# A nanobody against a DUF2442 domain-containing protein

The target was a DUF2442 domain-containing protein, possibly just one domain of it, and the binder was a nanobody (VHH). The structures and effects described here are a model's predictions, plausible but untested by experiment.

Target sequence: MDRAPILVHRISPTGGRRVVIRIGGVDTVLGVAYSDRDLIEFLRRIDLPDPDDMVLGDSAAIAWQGGRPHAYEDSEEPPP

Starting design: EVQLVESGGGLVQAGGSLRLSCVASGITLRNGLNAWYRQPPGNERDWVATIFGSLAQYADSVKGRFTVSRDNAKNTLYLQMNSLEPEDTATYYCWDYDNDIWGQGTLVTVSS

The two are predicted to dock like this:
Amino acid sequence: MDRAPILVHRISPTGGRRVVIRIGGVDTVLGVAYSDRDLIEFLRRIDLPDPDDMVLGDSAAIAWQGGRPHAYEDSEEPPP
Amino acid sequence: EVQLVESGGGLVQAGGSLRLSCVASGITLRNGLNAWYRQPPGNERDWVATIFGSLAQYADSVKGRFTVSRDNAKNTLYLQMNSLEPEDTATYYCWDYDNDIWGQGTLVTVSS
């Protein structure tokens, strides 16, 4: 219950990160994000309040599982 | 004061339906993360359904029979339970992620 419900998986070998909602042990895949814009759009499509603020403000509801937050490629610099 | 209050529980025969309500006060359920859990007699609290924004998720045991919904204007979370089975007998609790609060529970008893 204290776990973040929005999981951003590790950066895939082909780039991008799978975005998953996990609650009660059930995973719902929202898609593969290649940028913060993509992640924000996934969250907007499920009508979350203030998805821009959640992503750009580093909400505790988002868990970045591997790689740096806001990075979508195996590089040292975060995406724009 | 911040609280969640469940209602709508009761005794129902197998195959019947009930609609549970969870009214929030002191907080707003504006498309946030809310869930229903249940605790069968003598057992642990089990997850039933979650609503997060417009996304609804269900435990396998209730898929197709239960529907979670939320009315933001009434600040109320709902659980529509159809085709009830004796195994659905439990105290049902609503939960709010942002504030990590639970309601007091409402008892549902399904007789065979």

Numbering runs sequentially along each chain rather than following an antibody scheme.

The starting design laid CDR2 across a hydrophobic patch. Its Phe52 sat among the target's Pro5, Ile6, Ile21, Ile23 and Leu48, while its Leu55 rested on Ile21, Thr28 and Ile46. The binder's Thr50 and framework Trp47 both met Ile23, and Trp47 also covered Gly24 and Val26. Among the polar contacts, the binder's Ser54 hydrogen-bonded to the backbone of Ile46, and its Gln57 to Thr28.

From CDR1, Arg30 formed a salt bridge with the target's Asp50, Asn31 bonded to the backbone of Asp47, and Leu33 lay against Pro5 and Ile23. From CDR3, Trp95 and Tyr97 reached the target's Met1 and Pro5, respectively. Each step changed the binder and was compared with the running best.

## CDR3 and the target's N-terminus

The first step was Ala56Lys/Asp100Arg, and predicted affinity rose. Position 56, in CDR2, had no stable contact before or after. In CDR3, Asp100 had none either, whereas Arg100 grazed the target's Asp2. Exchanging a negative charge for a positive one near an aspartate plausibly helped, but the step did not separate the two replacements. Both were carried forward.

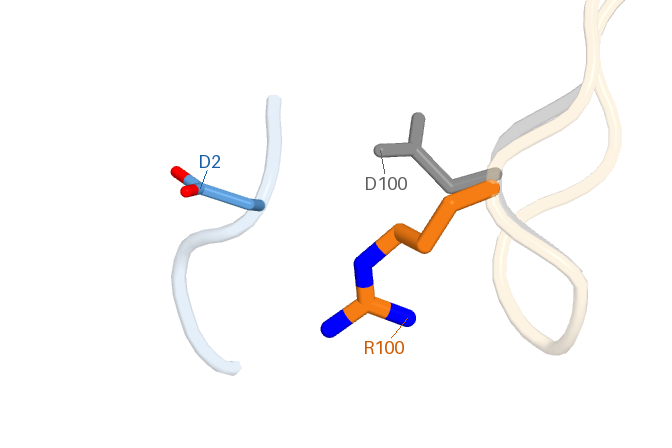
Asp100Arg near the target's Asp2, with the old side chain in gray, the new one in orange and the target in blue. In every panel, a dashed line is a polar contact in that particular model; only those that persist from model to model count as bonds in the text.

With Trp95Tyr, the design was far less likely to bind, by the model. The CDR3 tryptophan had rested on the target's Met1, and the tyrosine variant could not be placed reliably. A smaller ring may have offered less packing surface, though that hardly explains so large a drop.

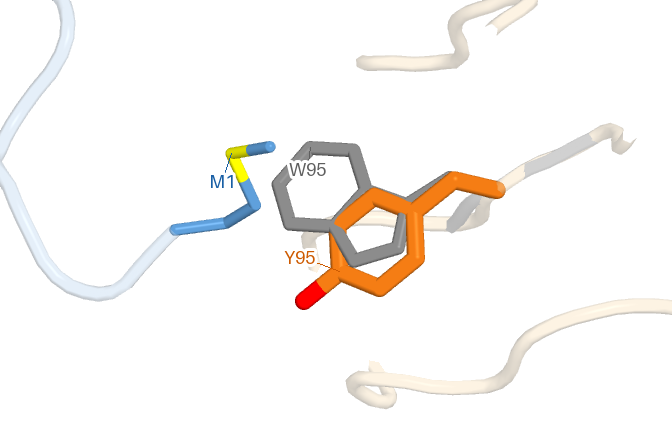
Trp95Tyr beside the target's Met1.

## CDR2 and the hydrophobic patch

Gly53Asn scored far below the running best. This CDR2 glycine had just brushed the target's Ile46, Asp47 and Leu48, and with asparagine the model found no trustworthy arrangement. Glycine takes little room and permits unusual backbone angles, and the loop may have needed either property.

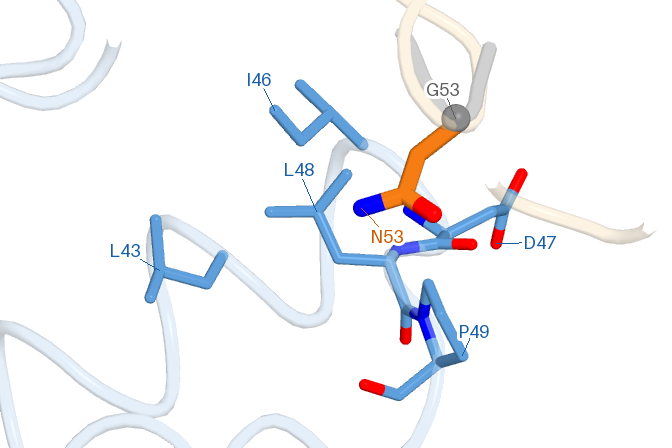
Gly53Asn laid onto the earlier design's pose, near the target's Leu43, Ile46, Asp47, Leu48 and Pro49.

Phe52Trp left predicted affinity about level. The larger CDR2 ring kept the target's Pro5, Ile6, Ile21 and Leu48, and exchanged Ile23 for Met54. Elsewhere, the binder's Ser54 stopped packing against Asp47 and its Trp102 left Met1. The patch apparently had room for tryptophan without rewarding it, and phenylalanine stayed.

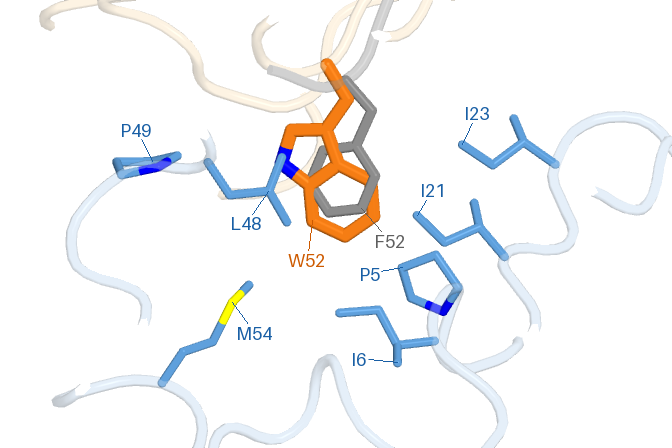
Phe52Trp among the target's Pro5, Ile6, Ile21, Ile23, Leu48 and Met54.

Tyr58Arg made a far better predicted binder and became the running best. This CDR2 tyrosine had only skimmed the target's Val26, and the arginine held no lasting contact. The binder's Ser54 gained packing against Ile46, but its Trp47 lost Val26, its Trp95 lost Met1, and its Gln57 lost the hydrogen bond to Thr28. These contacts do not explain the gain, although extra positive charge might suit a site with several aspartates.

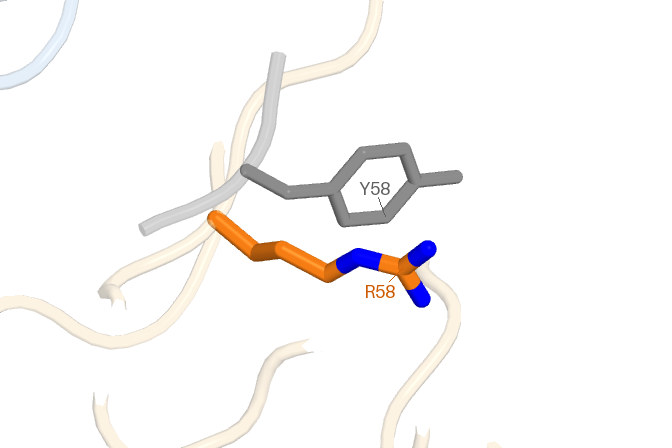
Tyr58Arg, with no target residue close enough to be drawn.

## Around the patch

Predicted affinity fell with Arg30Gly. By then the CDR1 arginine only lightly touched the target's Pro49 and Asp50, and glycine held no contact. In the binder, Trp47 regained Val26, Gln57 bonded to Thr28 again, and Leu55 traded Ile46 for Thr28. Even a loosely placed positive charge near Asp50 may have been useful, or glycine may have made the loop too flexible.

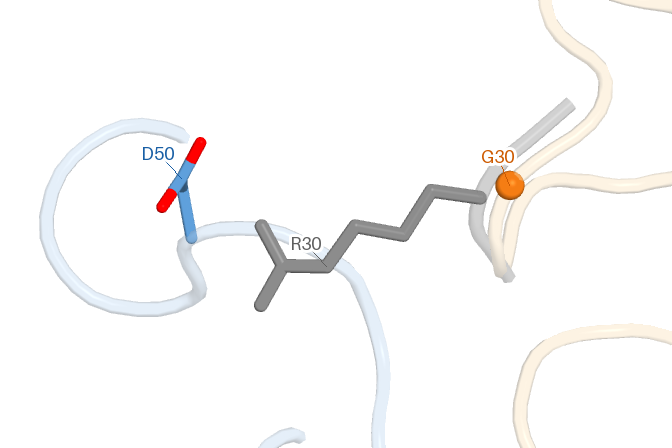
Arg30Gly near the target's Asp50.

The paired step Leu55Ser/Tyr97Arg scored far below the running best. Leu55 in CDR2 had covered the target's Ile21 and Ile46, and Tyr97 in CDR3 had lain against Asp2, Pro5 and Ala61. The variant had no dependable binding geometry. Both replacements put more polar groups against largely nonpolar surfaces, so either or both could have been responsible.

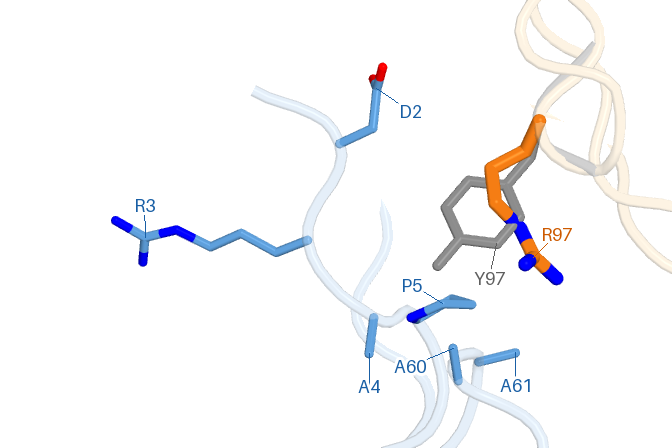
Tyr97Arg laid onto the earlier design's pose, near the target's Asp2, Arg3, Ala4, Pro5, Ala60 and Ala61.

Ser54Thr gave a poorer predicted binder. Threonine preserved this CDR2 position's hydrogen bonds and packing with the target's Ile46 but no longer packed against Asp47. The binder's Asn31 gained a hydrogen bond to Asp47, its Trp47 reached Val26 and its Leu55 reached Thr28, while its Gln57 left Ile23. The added methyl group may have nudged a closely fitted loop out of its preferred position.

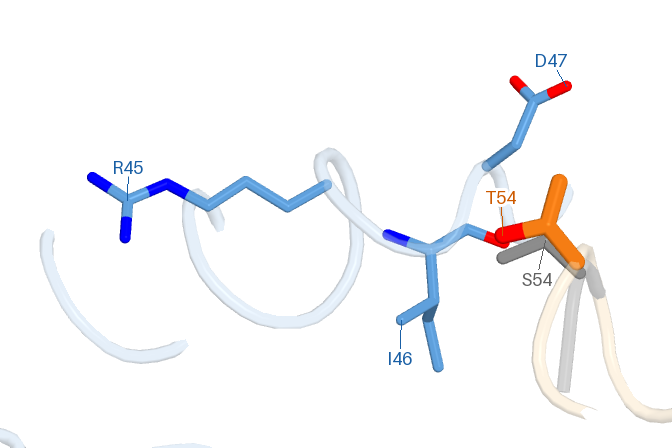
Ser54Thr beside the target's Arg45, Ile46 and Asp47.

Trp95Asn made the design less likely to bind, by the model. In this background the CDR3 tryptophan merely grazed the target's Asp2, and asparagine merely grazed Met1. Since tyrosine had also done worse, the indole may have helped shape the binder itself. The contacts do not explain why the earlier, milder replacement cost more.

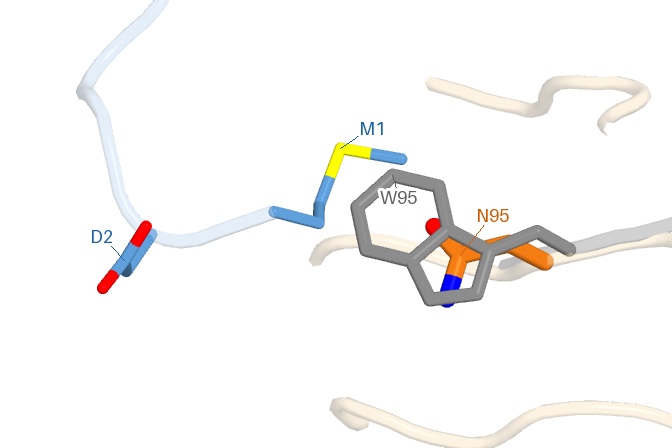
Trp95Asn near the target's Met1 and Asp2.

## The middle of CDR2

With Gly53Leu, predicted affinity fell sharply. Glycine had sat just within reach of the target's Ile46, Asp47 and Leu48, and the leucine variant could not be positioned with confidence. A polar and a nonpolar side chain had now fared alike, suggesting a limit of space or backbone shape.

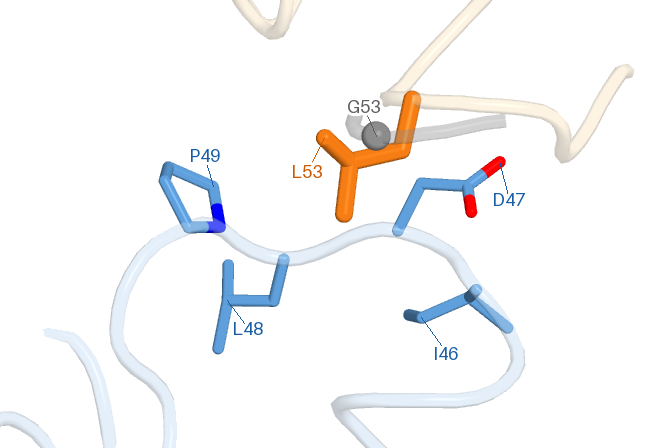
Gly53Leu beside the target's Ile46, Asp47, Leu48 and Pro49.

Phe52Asn was a far poorer predicted binder. The phenyl ring had spanned the target's Pro5, Ile6, Ile21, Ile23 and Leu48, and without it no credible complex emerged. A short amide would leave much of this hydrophobic surface uncovered while finding few hydrogen-bond partners.

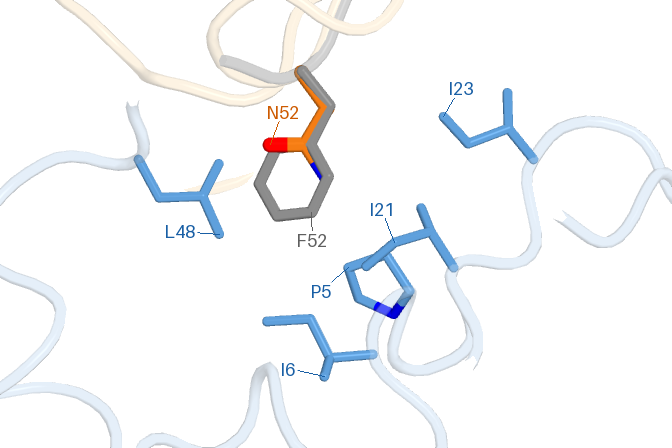
Phe52Asn laid onto the earlier design's pose, among the target's Pro5, Ile6, Ile21, Ile23 and Leu48.

Phe52Leu scored far below the running best. Leucine still met the target's Pro5, Ile23 and Leu48 but fell short of Ile6 and Ile21. The binder's Ser54 lost its packing against Ile46 and its Tyr97 lost Ala61, although its Arg100 formed a salt bridge with Asp2. Hydrophobicity alone seemed insufficient without the reach of an aromatic ring.

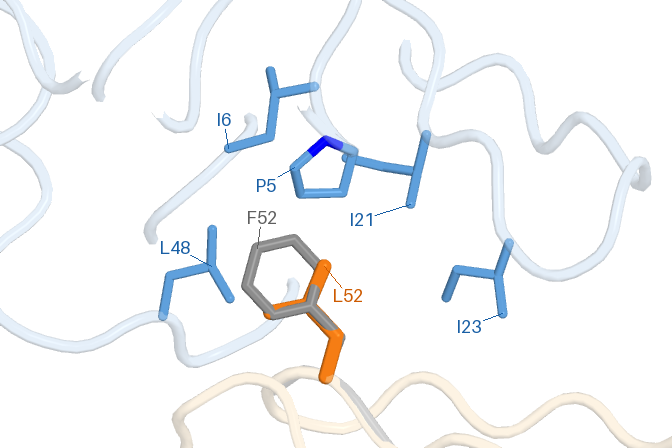
Phe52Leu among the target's Pro5, Ile6, Ile21, Ile23 and Leu48.

Ser54Tyr/Arg100His left the design much less likely to bind, by the model. Tyr54 kept the backbone-to-backbone bond with the target's Ile46 and gained a hydrogen bond to Asp47, but lost serine's other bond to the Ile46 backbone. His100 brushed Asp2, as arginine had. The binder's Asn31 engaged Asp47 more closely and its Gln57 bonded to Thr28, while its Tyr97 left Ala61. The new bonds were not enough, and the cost could have come from bulk at 54, reduced charge at 100, or both.

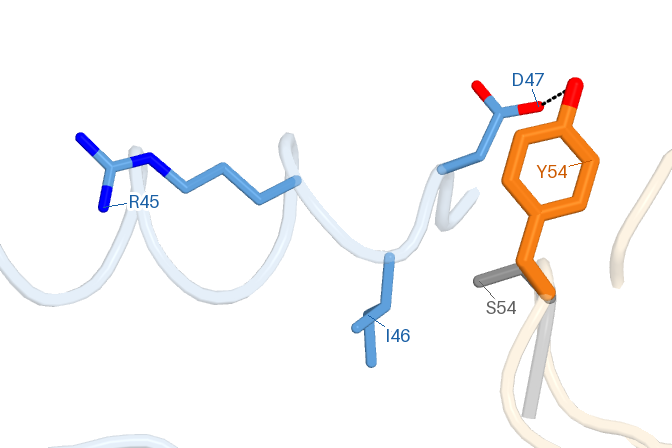
Ser54Tyr beside the target's Arg45, Ile46 and Asp47.

## The patch and its margins

Predicted affinity fell with Arg100Gln alone. Arginine's faint contact with the target's Asp2 disappeared, and glutamine formed no steady one of its own. As glutamine is polar but neutral, the result suggested that charge mattered at this CDR3 position even without a firm salt bridge.

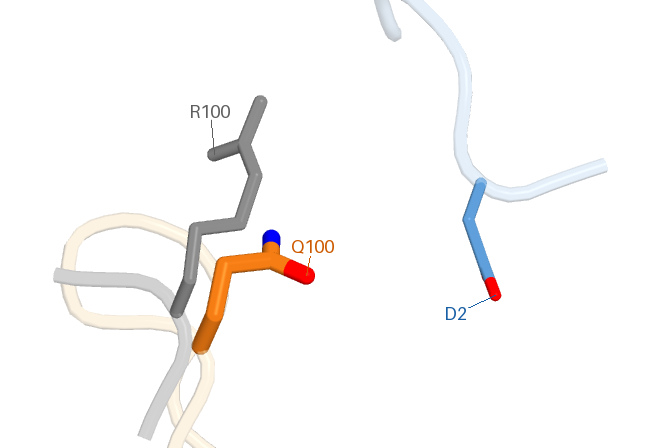
Arg100Gln near the target's Asp2.

Leu33Met scored about even with the running best. In CDR1, methionine kept leucine's contact with the target's Pro5 and also reached Met1. A chain terminus is often mobile, so the extra contact may have been worth little. Leucine was retained.

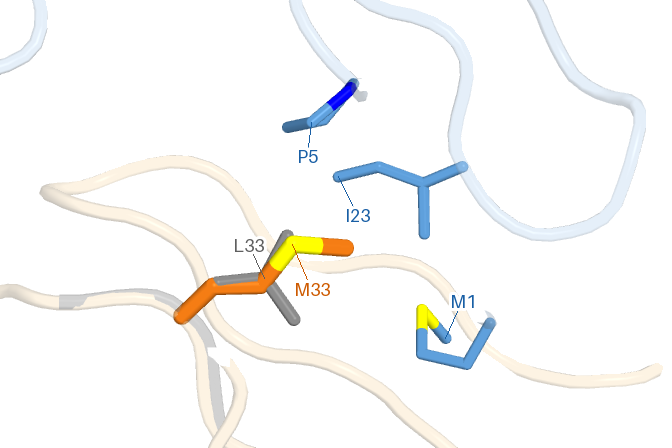
Leu33Met near the target's Met1, Pro5 and Ile23.

Phe52Trp, now in the design carrying Arg58, gave a poorer predicted binder. The indole again covered the target's Pro5, Ile6, Ile21 and Leu48 and lost Ile23, this time without gaining Met54. The binder's Gln57 also left Ile23, and its Ser54 stopped packing against Asp47. Restored contacts from its Trp47 to Val26, Gln57 to Thr28 and Trp95 to Met1 did not compensate. Tolerance for the larger ring seemed to depend on the surrounding sequence.

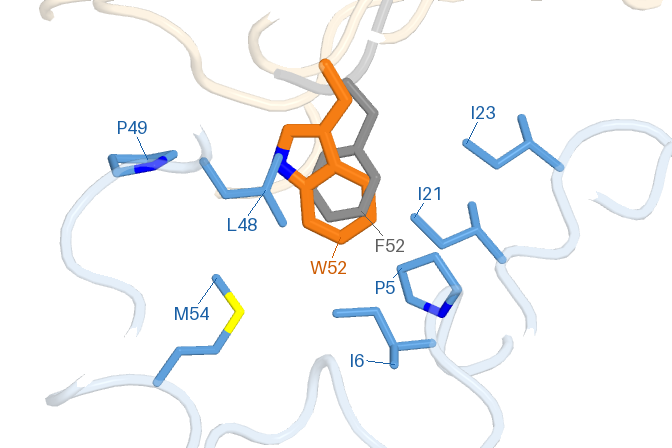
Phe52Trp among the target's Pro5, Ile6, Ile21, Ile23, Leu48 and Met54.

Arg100Lys made no appreciable difference to predicted affinity. Lysine lacked arginine's slight touch on the target's Asp2, while the binder's Tyr37 and Trp95 picked up Met1. That lysine held level where glutamine had not supported a role for positive charge over any specific contact. Arginine stayed.

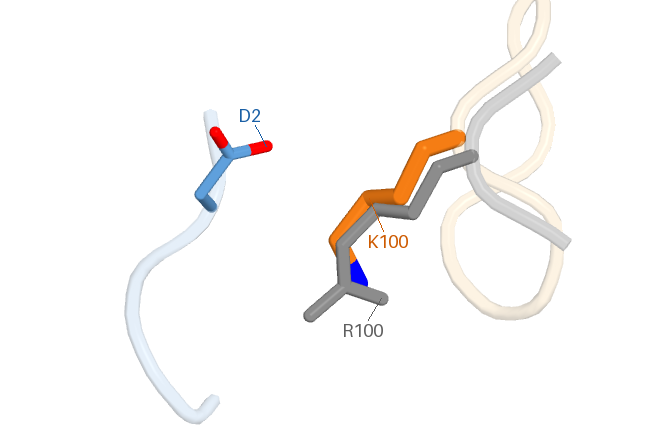
Arg100Lys near the target's Asp2.

With Gln57Met, predicted affinity rose, and the replacement was kept. This CDR2 glutamine had lain against the target's Ile23 and Val26 without its original hydrogen bond to Thr28. Methionine covered the same residues and added Ile21 and Thr28. The binder's Trp47 regained Val26, its Leu55 regained Thr28 and its Ser54 bonded to Asp47, though Ser54 lost packing against Ile46 and Tyr97 lost Ala61. A flexible nonpolar chain probably suited these hydrophobic strand residues better than an amide did.

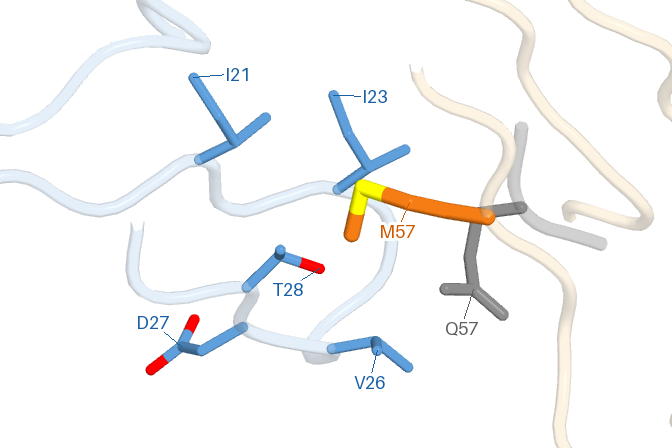
Gln57Met against the target's Ile21, Ile23, Val26, Asp27 and Thr28.

## What the target wants from a binder

The best design overall carried Ala56Lys/Gln57Met/Tyr58Arg/Asp100Arg. It was a far better predicted binder than the start, and its interface was modelled with confidence.

Final design: EVQLVESGGGLVQAGGSLRLSCVASGITLRNGLNAWYRQPPGNERDWVATIFGSLKMRADSVKGRFTVSRDNAKNTLYLQMNSLEPEDTATYYCWDYDNRIWGQGTLVTVSS

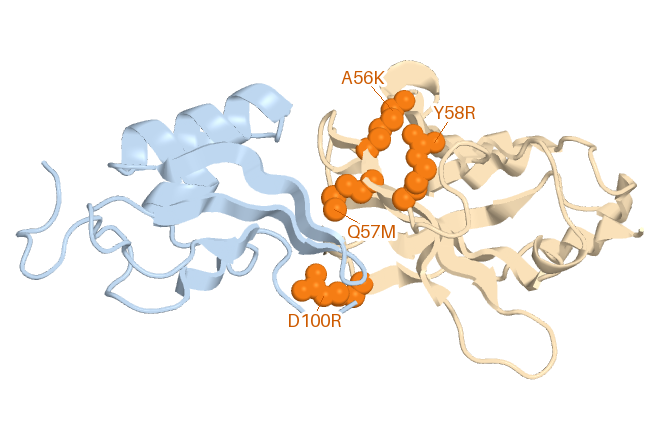
The whole final complex, with the target in pale blue, the binder in pale orange and the side chains that differ from the start as orange spheres.

The predictions favored an interface carried by CDR2. Phenylalanine at binder position 52 best suited the hydrophobic patch of the target's Pro5, Ile6, Ile21 and Leu48, and methionine at 57 extended the cover across Ile23, Val26 and Thr28. The binder's Trp47, Thr50 and Leu55 added to this packing, and its Leu33 and Tyr97 met Pro5, though methionine served about equally at 33. Beside the target's Ile46 and Asp47, the model preferred glycine at 53 and serine at 54, which bonded to the target's backbone.

At the margins, the predictions favored arginine at 30 near the target's Asp50, arginine or lysine at 100 near Asp2, and tryptophan at 95. Arginine at 58 brought a large predicted gain with no direct contact to explain it, while lysine at 56 was never tested alone.

They argued against shrinking the ring at 52, where even enlarging it was at best neutral, and against adding a side chain at 53 or bulk at 54. Also disfavored were making 55 and 97 more polar together, reducing the size of 95, and removing the positive charge at 30 or 100.